# Nanobody variants against Staphylococcus PtpB

The target is the low molecular weight protein-tyrosine-phosphatase PtpB from Staphylococcus.

Target sequence: MRIIFVCTGNTCRSPMAESIAKHLLPEHQIESRGLFAVSQQTISKHAQTILEKHHLELPTNAQPFTKDDLTADLILTMTQEHLGLLIQSFGSYPQMDTLSHFVQETGDIKDPYGLALDVYEETYQQLARKINKIVKDKLV

Starting nanobody, numbered sequentially along the chain: QLQLVESGGGLVQAGGSMRLSCAASGSSTNYIDGWHRQAPGKQRELVAAINDDGANSDDSVKGRFTISRDNTKNTVYLQMNSLKVEDTAVYYCARVDLGPGDKTYWGQGTQVTVSS

This is the structural model for those sequences.
């Protein structure tokens, strides 16, 4: 499957989700995008530090979501507001959902941007737990 | 409450230039600014985005439109050059306040009409 994780800038949350999911789903095509992404912006240093701490490969630099990405099998946003913006810009499609709702949970993935390293670790743990549910419950 | 007010739109001949401004009233610390447009009968689309680290434009306007901002005036600009009839749309500025909750603020929009 081709799975795209979506957040605002594609520098904090969705890049970490991409790296986690690439590790847990190595036979799938895993990507990330930002709704307001500046192309080629590097991911945040705190996100890099957390991913390296957990022995994960760093994702590609930031990329904006475009209409060509609508061909993905699954599009998972970090928040309900992200999902709303995605639908407003591109239309509603059945493969669009929040990560949390897709794994039958509540709660948006909180943005650690501009906060301390331990907040990035908390975000990482939230993402890792929810993505692991995709592996166990949704794709098997 | 953050408010965004667009200005600078209007009528322009094809091949011409126009600069849009978006003044933000209120404080923001970490944010991304963008310009979107909506042509009649079409979906709203991102045109350009900017943060502290850089800027980019959509492929349909790359090389013709440039986003910039002046943080001392809390104002975002869209410089539009080599305008085409297909650039006719309502242009909206937006600001995403980066932090818990990811709140997005929209302006009311400004009409840009490009005549042949």
């Amino acid at each position: 499957m081709r799975i795209i994780f979506v957040c605002t800038g594609n520098t904090c949350r969705s890049p970490m989700a991409e790296s986690i999911a690439k590790h847990l789903l190595p036979e799938h095509q895993i990507e990330s995008r930002g709704l307001f992404a500046v192309s080629q912006q590097t991911i945040s240093k705190h996100a890099q530090t957390i991913l390296e701490k957990h022995h994960l490969e760093l994702p590609t630099n930031a990329q904006p979501f475009t209409k060509d990405d609508l061909t993905a099998d699954l599009i998972l946003t970090m928040t309900q507001e992200h999902l709303g913006l995605l639908i407003q810009s591109f239309g509603s499609y059945p493969q669009m959902d929040t990560l949390s709702h897709f794994v039958q949970e509540t709660g948006d993935i909180k943005d650690p941007y501009g906060l301390a390293l331990d907040v990035y670790e908390e975000t990482y743990q939230q993402l890792a737990r929810k993505i692991n549910k995709i592996v166990k419950d949704k794709l098997v | 409450q953050l408010q965004l007010v667009e200005s600078g739109g209007g009528l322009v001949q094809a091949g011409g230039s126009m600069r849009l401004s978006c003044a933000a009233s209120g404080s923001s610390t970490n944010y991304i600014d963008g310009w979107h447009r909506q042509a009649p009968g079409k979906q709203r689309e991102l045109v350009a985005a900017i943060n502290d680290d850089g800027a980019n434009s959509d492929d349909s306007v790359k090389g013709r439109f440039t986003i910039s901002r002046d943080n001392t005036k809390n104002t975002v600009y869209l410089q539009m050059n080599s305008l085409k009839v297909e650039d006719t749309a309502v242009y909206y500025c937006a600001r995403v306040d980066l932090g818990p909750g990811d709140k997005t603020y929209w302006g009311q929009g400004t009409q840009v009409t490009v005549s042949s």

All structures and binding outcomes here are computed predictions, not laboratory measurements.

## Round 1

Relative to the starting nanobody, would G99->R be expected to raise or lower binding?

Raise it, most likely, and this variant becomes the working design. The start has no reliable placement on PtpB, whereas the variant docks with its CDR3 arginine brushing target Y113 and L115. Such light contact may not explain the whole gain.

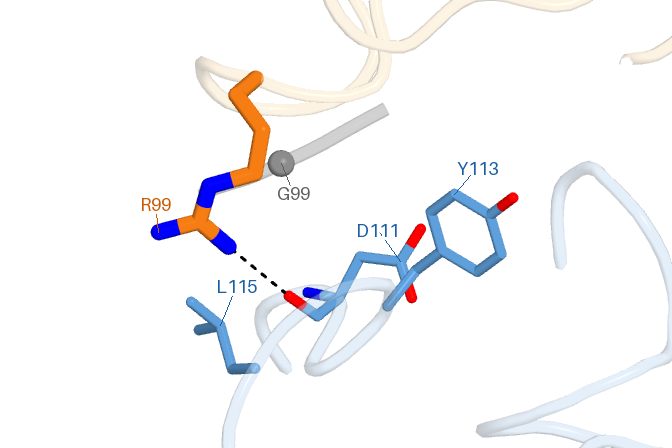
G99->R near target D111, Y113 and L115, with the old residue gray, the new side chain orange and target residues blue. Each close-up shows one of several predicted models, with close polar atoms joined by dashes; a bond that most other predictions lack is treated as absent in the text.

## Round 2

Could L98->W + D102->N cost the binder some of its grip?

Yes, the predicted grip loosens greatly. In CDR3, L98 rests against target T8 and Y113, while D102 hydrogen-bonds to target T8, lies against H82 and forms a salt bridge with R13. The variant has no dependable pose. Added bulk, lost charge or both could be responsible.

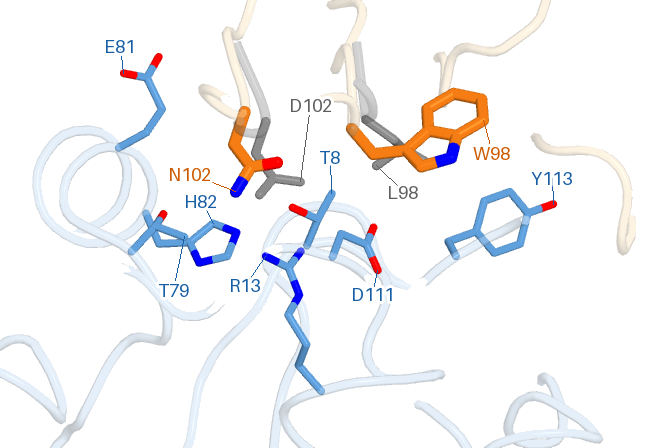
L98->W + D102->N laid onto the earlier pose, near target T8, R13, H82 and Y113.

## Round 3

How would you characterise the impact of N51->Q + A55->I on the bound state?

The modelled bound state is destabilised. In CDR2, N51 hydrogen-bonds to target Q41 and A55 grazes target V38. With both enlarged, the docking becomes uncertain, perhaps because longer side chains fit poorly against this target loop.

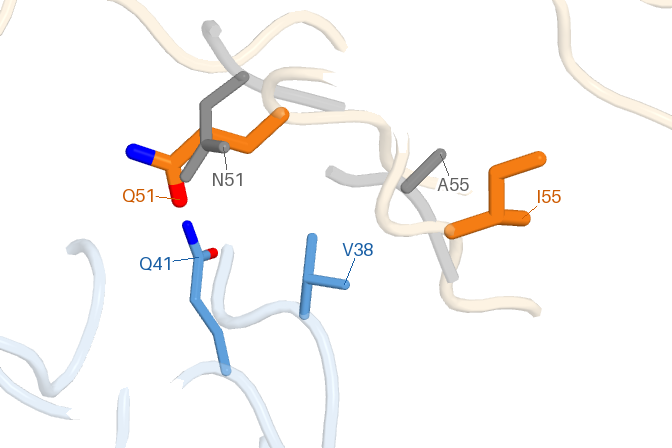
N51->Q + A55->I beside target V38 and Q41.

## Round 4

Does N56->G damage binding to the target?

It doesn't; predicted binding improves, and the substitution is kept. N56 in CDR2 lies against target V38 and S39 and bonds to the S39 backbone. Glycine only skims V38, but binder D53 gains a hydrogen bond to target Y113. Glycine's flexibility may let CDR2 settle more favorably.

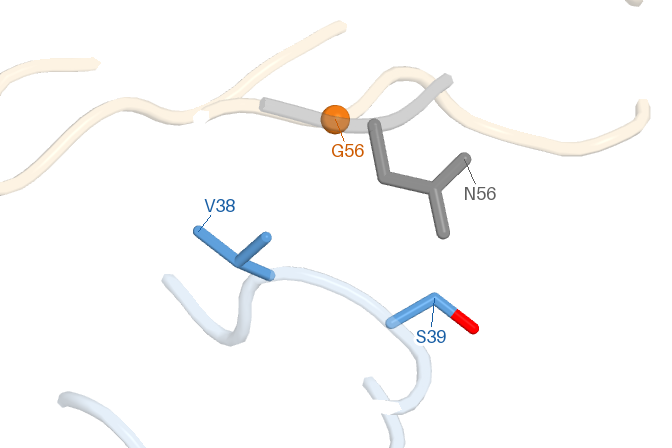
N56->G beside target V38 and S39.

## Round 5

Would A49->Y + L98->Y be expected to raise or lower binding?

Lower it, most likely by a lot. A49 in CDR2 lightly meets target F36, A37 and V38, while binder L98 fits against target T8, D111 and Y113. No convincing complex emerges with the tyrosines, suggesting that at least one site lacks room for a ring.

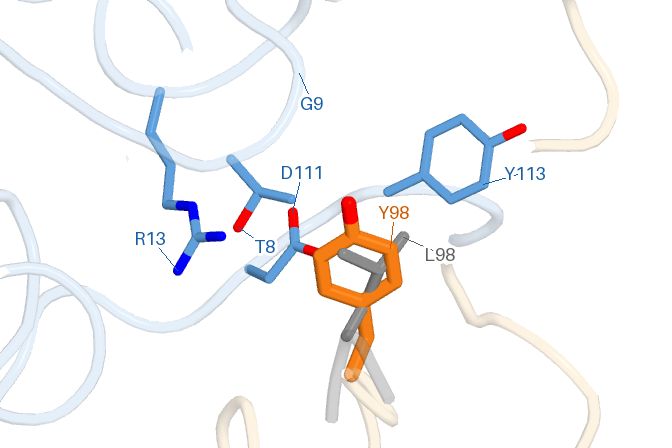
L98->Y among target T8, R13, D111 and Y113.

## Round 6

Could S28->I loosen the binder's grip?

No, the computed grip stays about as before, and the working design keeps serine. Neither residue at this CDR1 position makes lasting contact with PtpB. The bond from binder D53 to target Y113 disappears without evident cost.

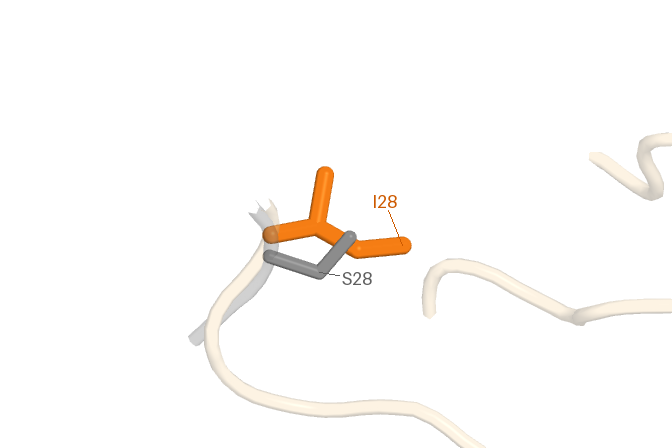
S28->I, with no target residue near enough to draw.

## Round 7

What does D53->E + R99->L + G101->N do to the bound state?

It is predicted to destabilise it. In the working design, D53 bonds to target Y113, while R99 bonds to that tyrosine's backbone and leans on target L115. Their replacements make only glancing contacts, so the lost bonds may explain the decline. Binder N101, like the glycine, skims target T79, E81 and D108.

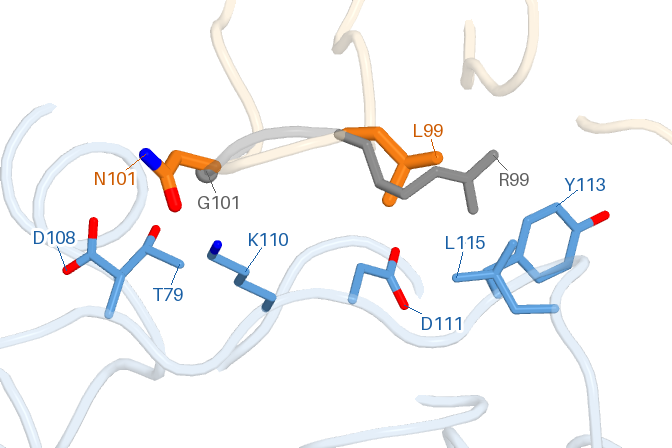
R99->L + G101->N near target T79, D108, D111, Y113 and L115.

## Round 8

Is N51->D + D52->N + R99->L harmful to binding?

It is; predicted binding suffers badly. Binder N51 and R99 supply hydrogen bonds to target Q41 and Y113 respectively, and binder D52 grazes Y113. The variant cannot be placed reliably. Aspartate and leucine side chains lack the original hydrogen-bond donors, which may contribute.

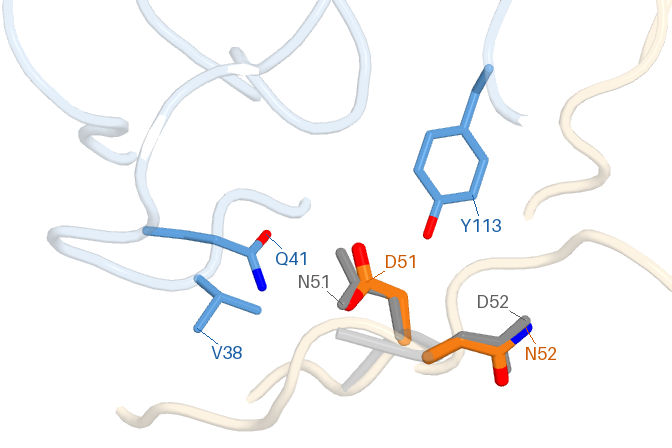
N51->D + D52->N laid onto the earlier pose, near target V38, Q41 and Y113.

## Round 9

Relative to the working design, should D53->L + G54->L + R99->Y raise or lower binding?

Lower it sharply, the prediction says. The substitutions replace both side chains that bond to target Y113 and add bulk where binder G54 approaches target V38 and Q41. No trustworthy pose remains, and the effects cannot be separated.

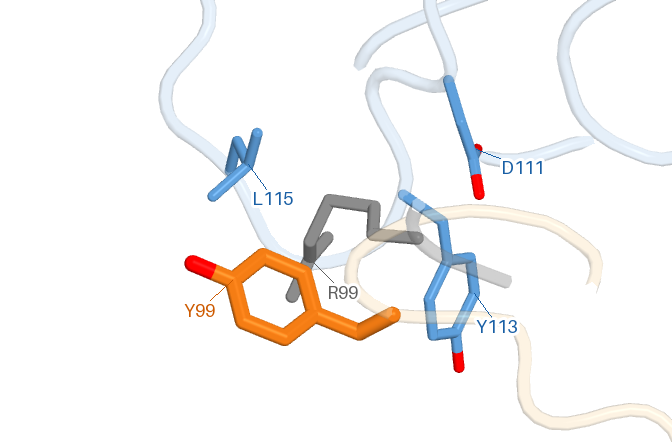
R99->Y near target D111, Y113 and L115.

## Round 10

Could I32->P + G54->S + V96->I cost the binder some grip?

Yes, the modelled grip loosens greatly. I32 in CDR1 contacts target T8 and F36, but proline keeps only F36. Binder I96 retains both contacts, and S54 gains hydrogen bonds to target Q41 and T42. Despite some new packing elsewhere, binder N51 and D53 lose their hydrogen bonds and Q43 leaves target F90. The interface may be shifting unfavorably as a whole.

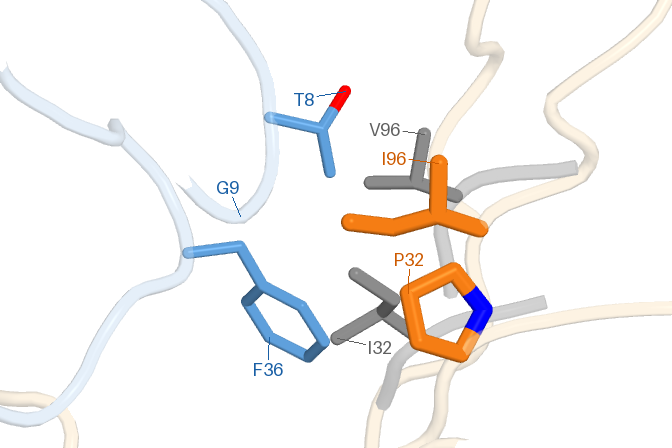
I32->P + V96->I beside target T8, G9 and F36.

## Round 11

How does G54->D + R99->S affect the bound state?

The computed bound state is destabilised. Binder D54 sits more firmly against target Q41 than glycine does, but S99 keeps none of arginine's hold on target Y113 and L115. Serine is probably too short to reach.

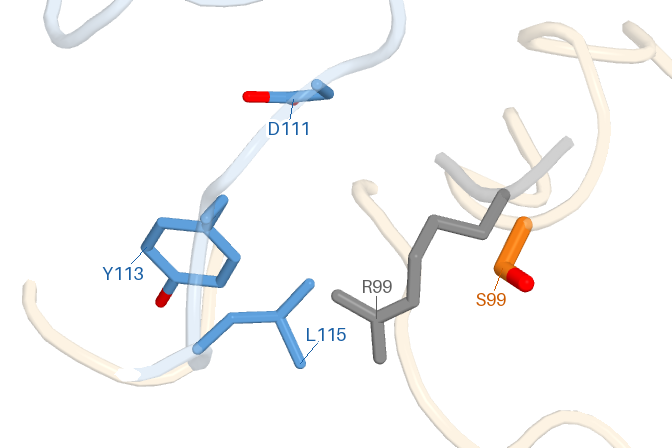
R99->S near target D111, Y113 and L115.

## Round 12

Does R99->K damage binding?

It does; predicted binding suffers. Lysine preserves the positive charge yet loses both the bond to the target Y113 backbone and the contact with L115. This lone substitution suggests that arginine's reach and its broad, hydrogen-bonding guanidinium group matter beyond charge.

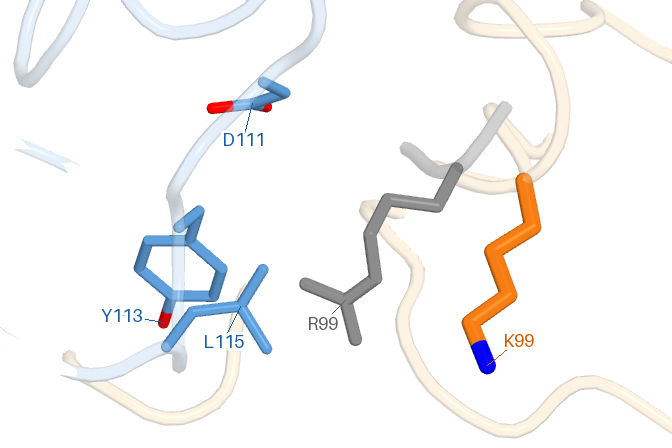
R99->K near target D111, Y113 and L115.

## Round 13

Would N30->G be expected to raise or lower binding?

Neither; predicted binding is about unchanged, and the working design keeps asparagine. N30 in CDR1 only brushes target Y113 and G114, so glycine, with no steady contact, apparently gives up little.

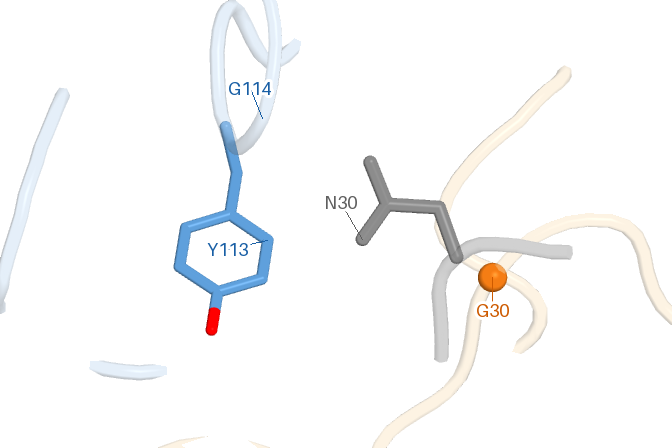
N30->G beside target Y113 and G114.

## Round 14

Might D53->E + R99->L weaken the binder's grip?

Yes, the predicted grip loosens severely. Both hydrogen-bond partners of target Y113 are replaced, and no reliable docking results. The same pair fares less badly alongside G101->N in round 7, hinting that binder N101 helps in that setting.

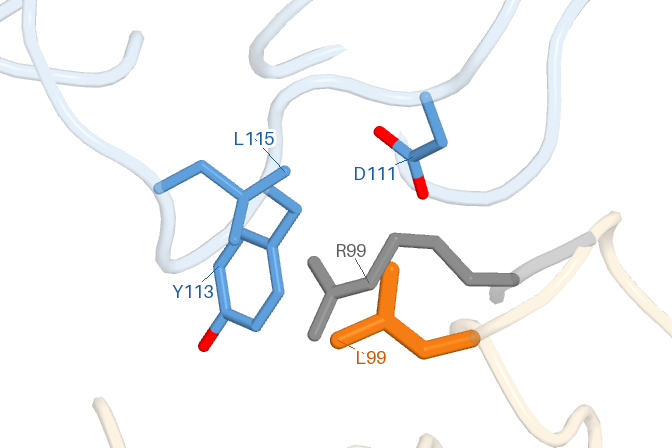
R99->L near target D111, Y113 and L115.

## Round 15

What is the impact of S28->I + I32->V + G101->N on the bound state?

The modelled bound state is greatly stabilised, and all three substitutions are carried forward. The contacts do not explain why: binder I28 stays off the target, V32 meets target T8 and F36 as isoleucine does, and N101 still skims target T79, E81 and D108. Since S28->I alone is neutral, the other two are likelier contributors.

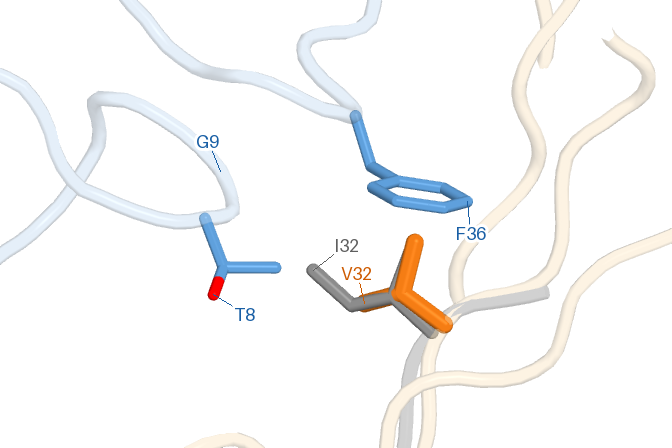
I32->V beside target T8, G9 and F36.

## Round 16

Does G54->S + R99->Y harm binding?

It does; computed binding suffers heavily. Binder G54 grazes target V38 and Q41, while R99 now bonds to the backbones of target D111 and Y113. The variant has no credible pose, plausibly because tyrosine cannot reproduce that bridge, although G54->S also appears in round 10's steep decline.

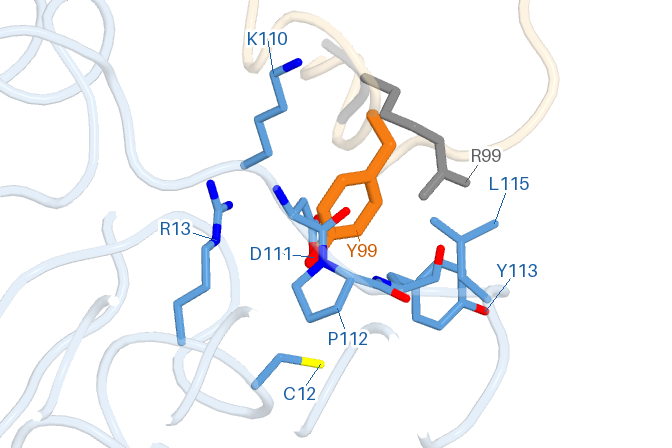
R99->Y laid onto the earlier pose, near target R13, D111, Y113 and L115.

## Round 17

Relative to the working design, would D33->T + D52->K be expected to raise or lower binding?

Raise it, most likely, and both are kept. Binder T33 gives up aspartate's faint contact with target F36, while K52 settles against target Y113, which D52 only grazes. Lysine's long hydrocarbon stem may suit the ring, though neither substitution is tested alone. Elsewhere, binder H36 bonds to the target L35 backbone, the binder N101 backbone bonds to target T79, and binder L98 gains contact with target D111.

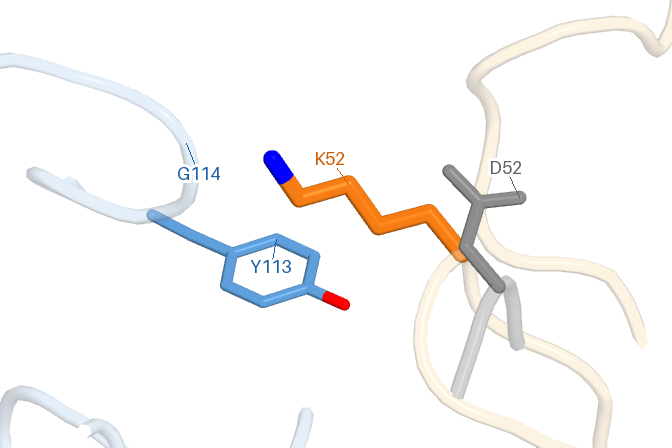
D52->K beside target Y113 and G114.

## What does PtpB want from a binder?

The best design overall, predicted to bind far better than the start, combines S28->I + I32->V + D33->T + D52->K + N56->G + G99->R + G101->N.

Its sequence: QLQLVESGGGLVQAGGSMRLSCAASGSITNYVTGWHRQAPGKQRELVAAINKDGAGSDDSVKGRFTISRDNTKNTVYLQMNSLKVEDTAVYYCARVDLRPNDKTYWGQGTQVTVSS

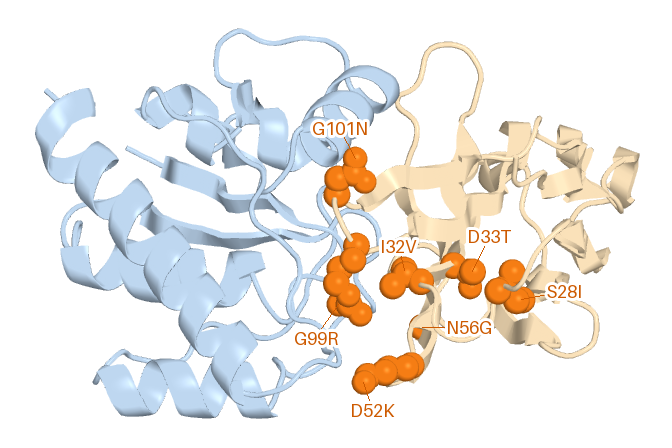
The whole final complex, with the target pale blue, the binder pale orange and side chains that differ from the start as orange spheres.

The predictions favor a largely nonpolar surround for target F36, supplied by binder V32, H36, L46, A49, A94, V96, T104 and W106. In the binder's framework, Q43 and R44 also rest on target S89.

In CDR3, the clearest preference is arginine at 99, bonding to the backbone of target D111 and Y113. The favored design also has leucine at 98 against target T8 and Y113, asparagine at 101, and aspartate at 102, which pairs with target R13 despite the like charge of target D111 nearby. In CDR2, it has N51 bonding to target Q41, K52 and D53 engaging target Y113, and glycine at 54 and 56.

The predictions argue against replacing binder R99, even with lysine. They also disfavor variants with aromatic rings at 49 or 98, proline at 32, a side chain at 54, or replacements for N51, D53 or D102, although those warnings rest on combined substitutions.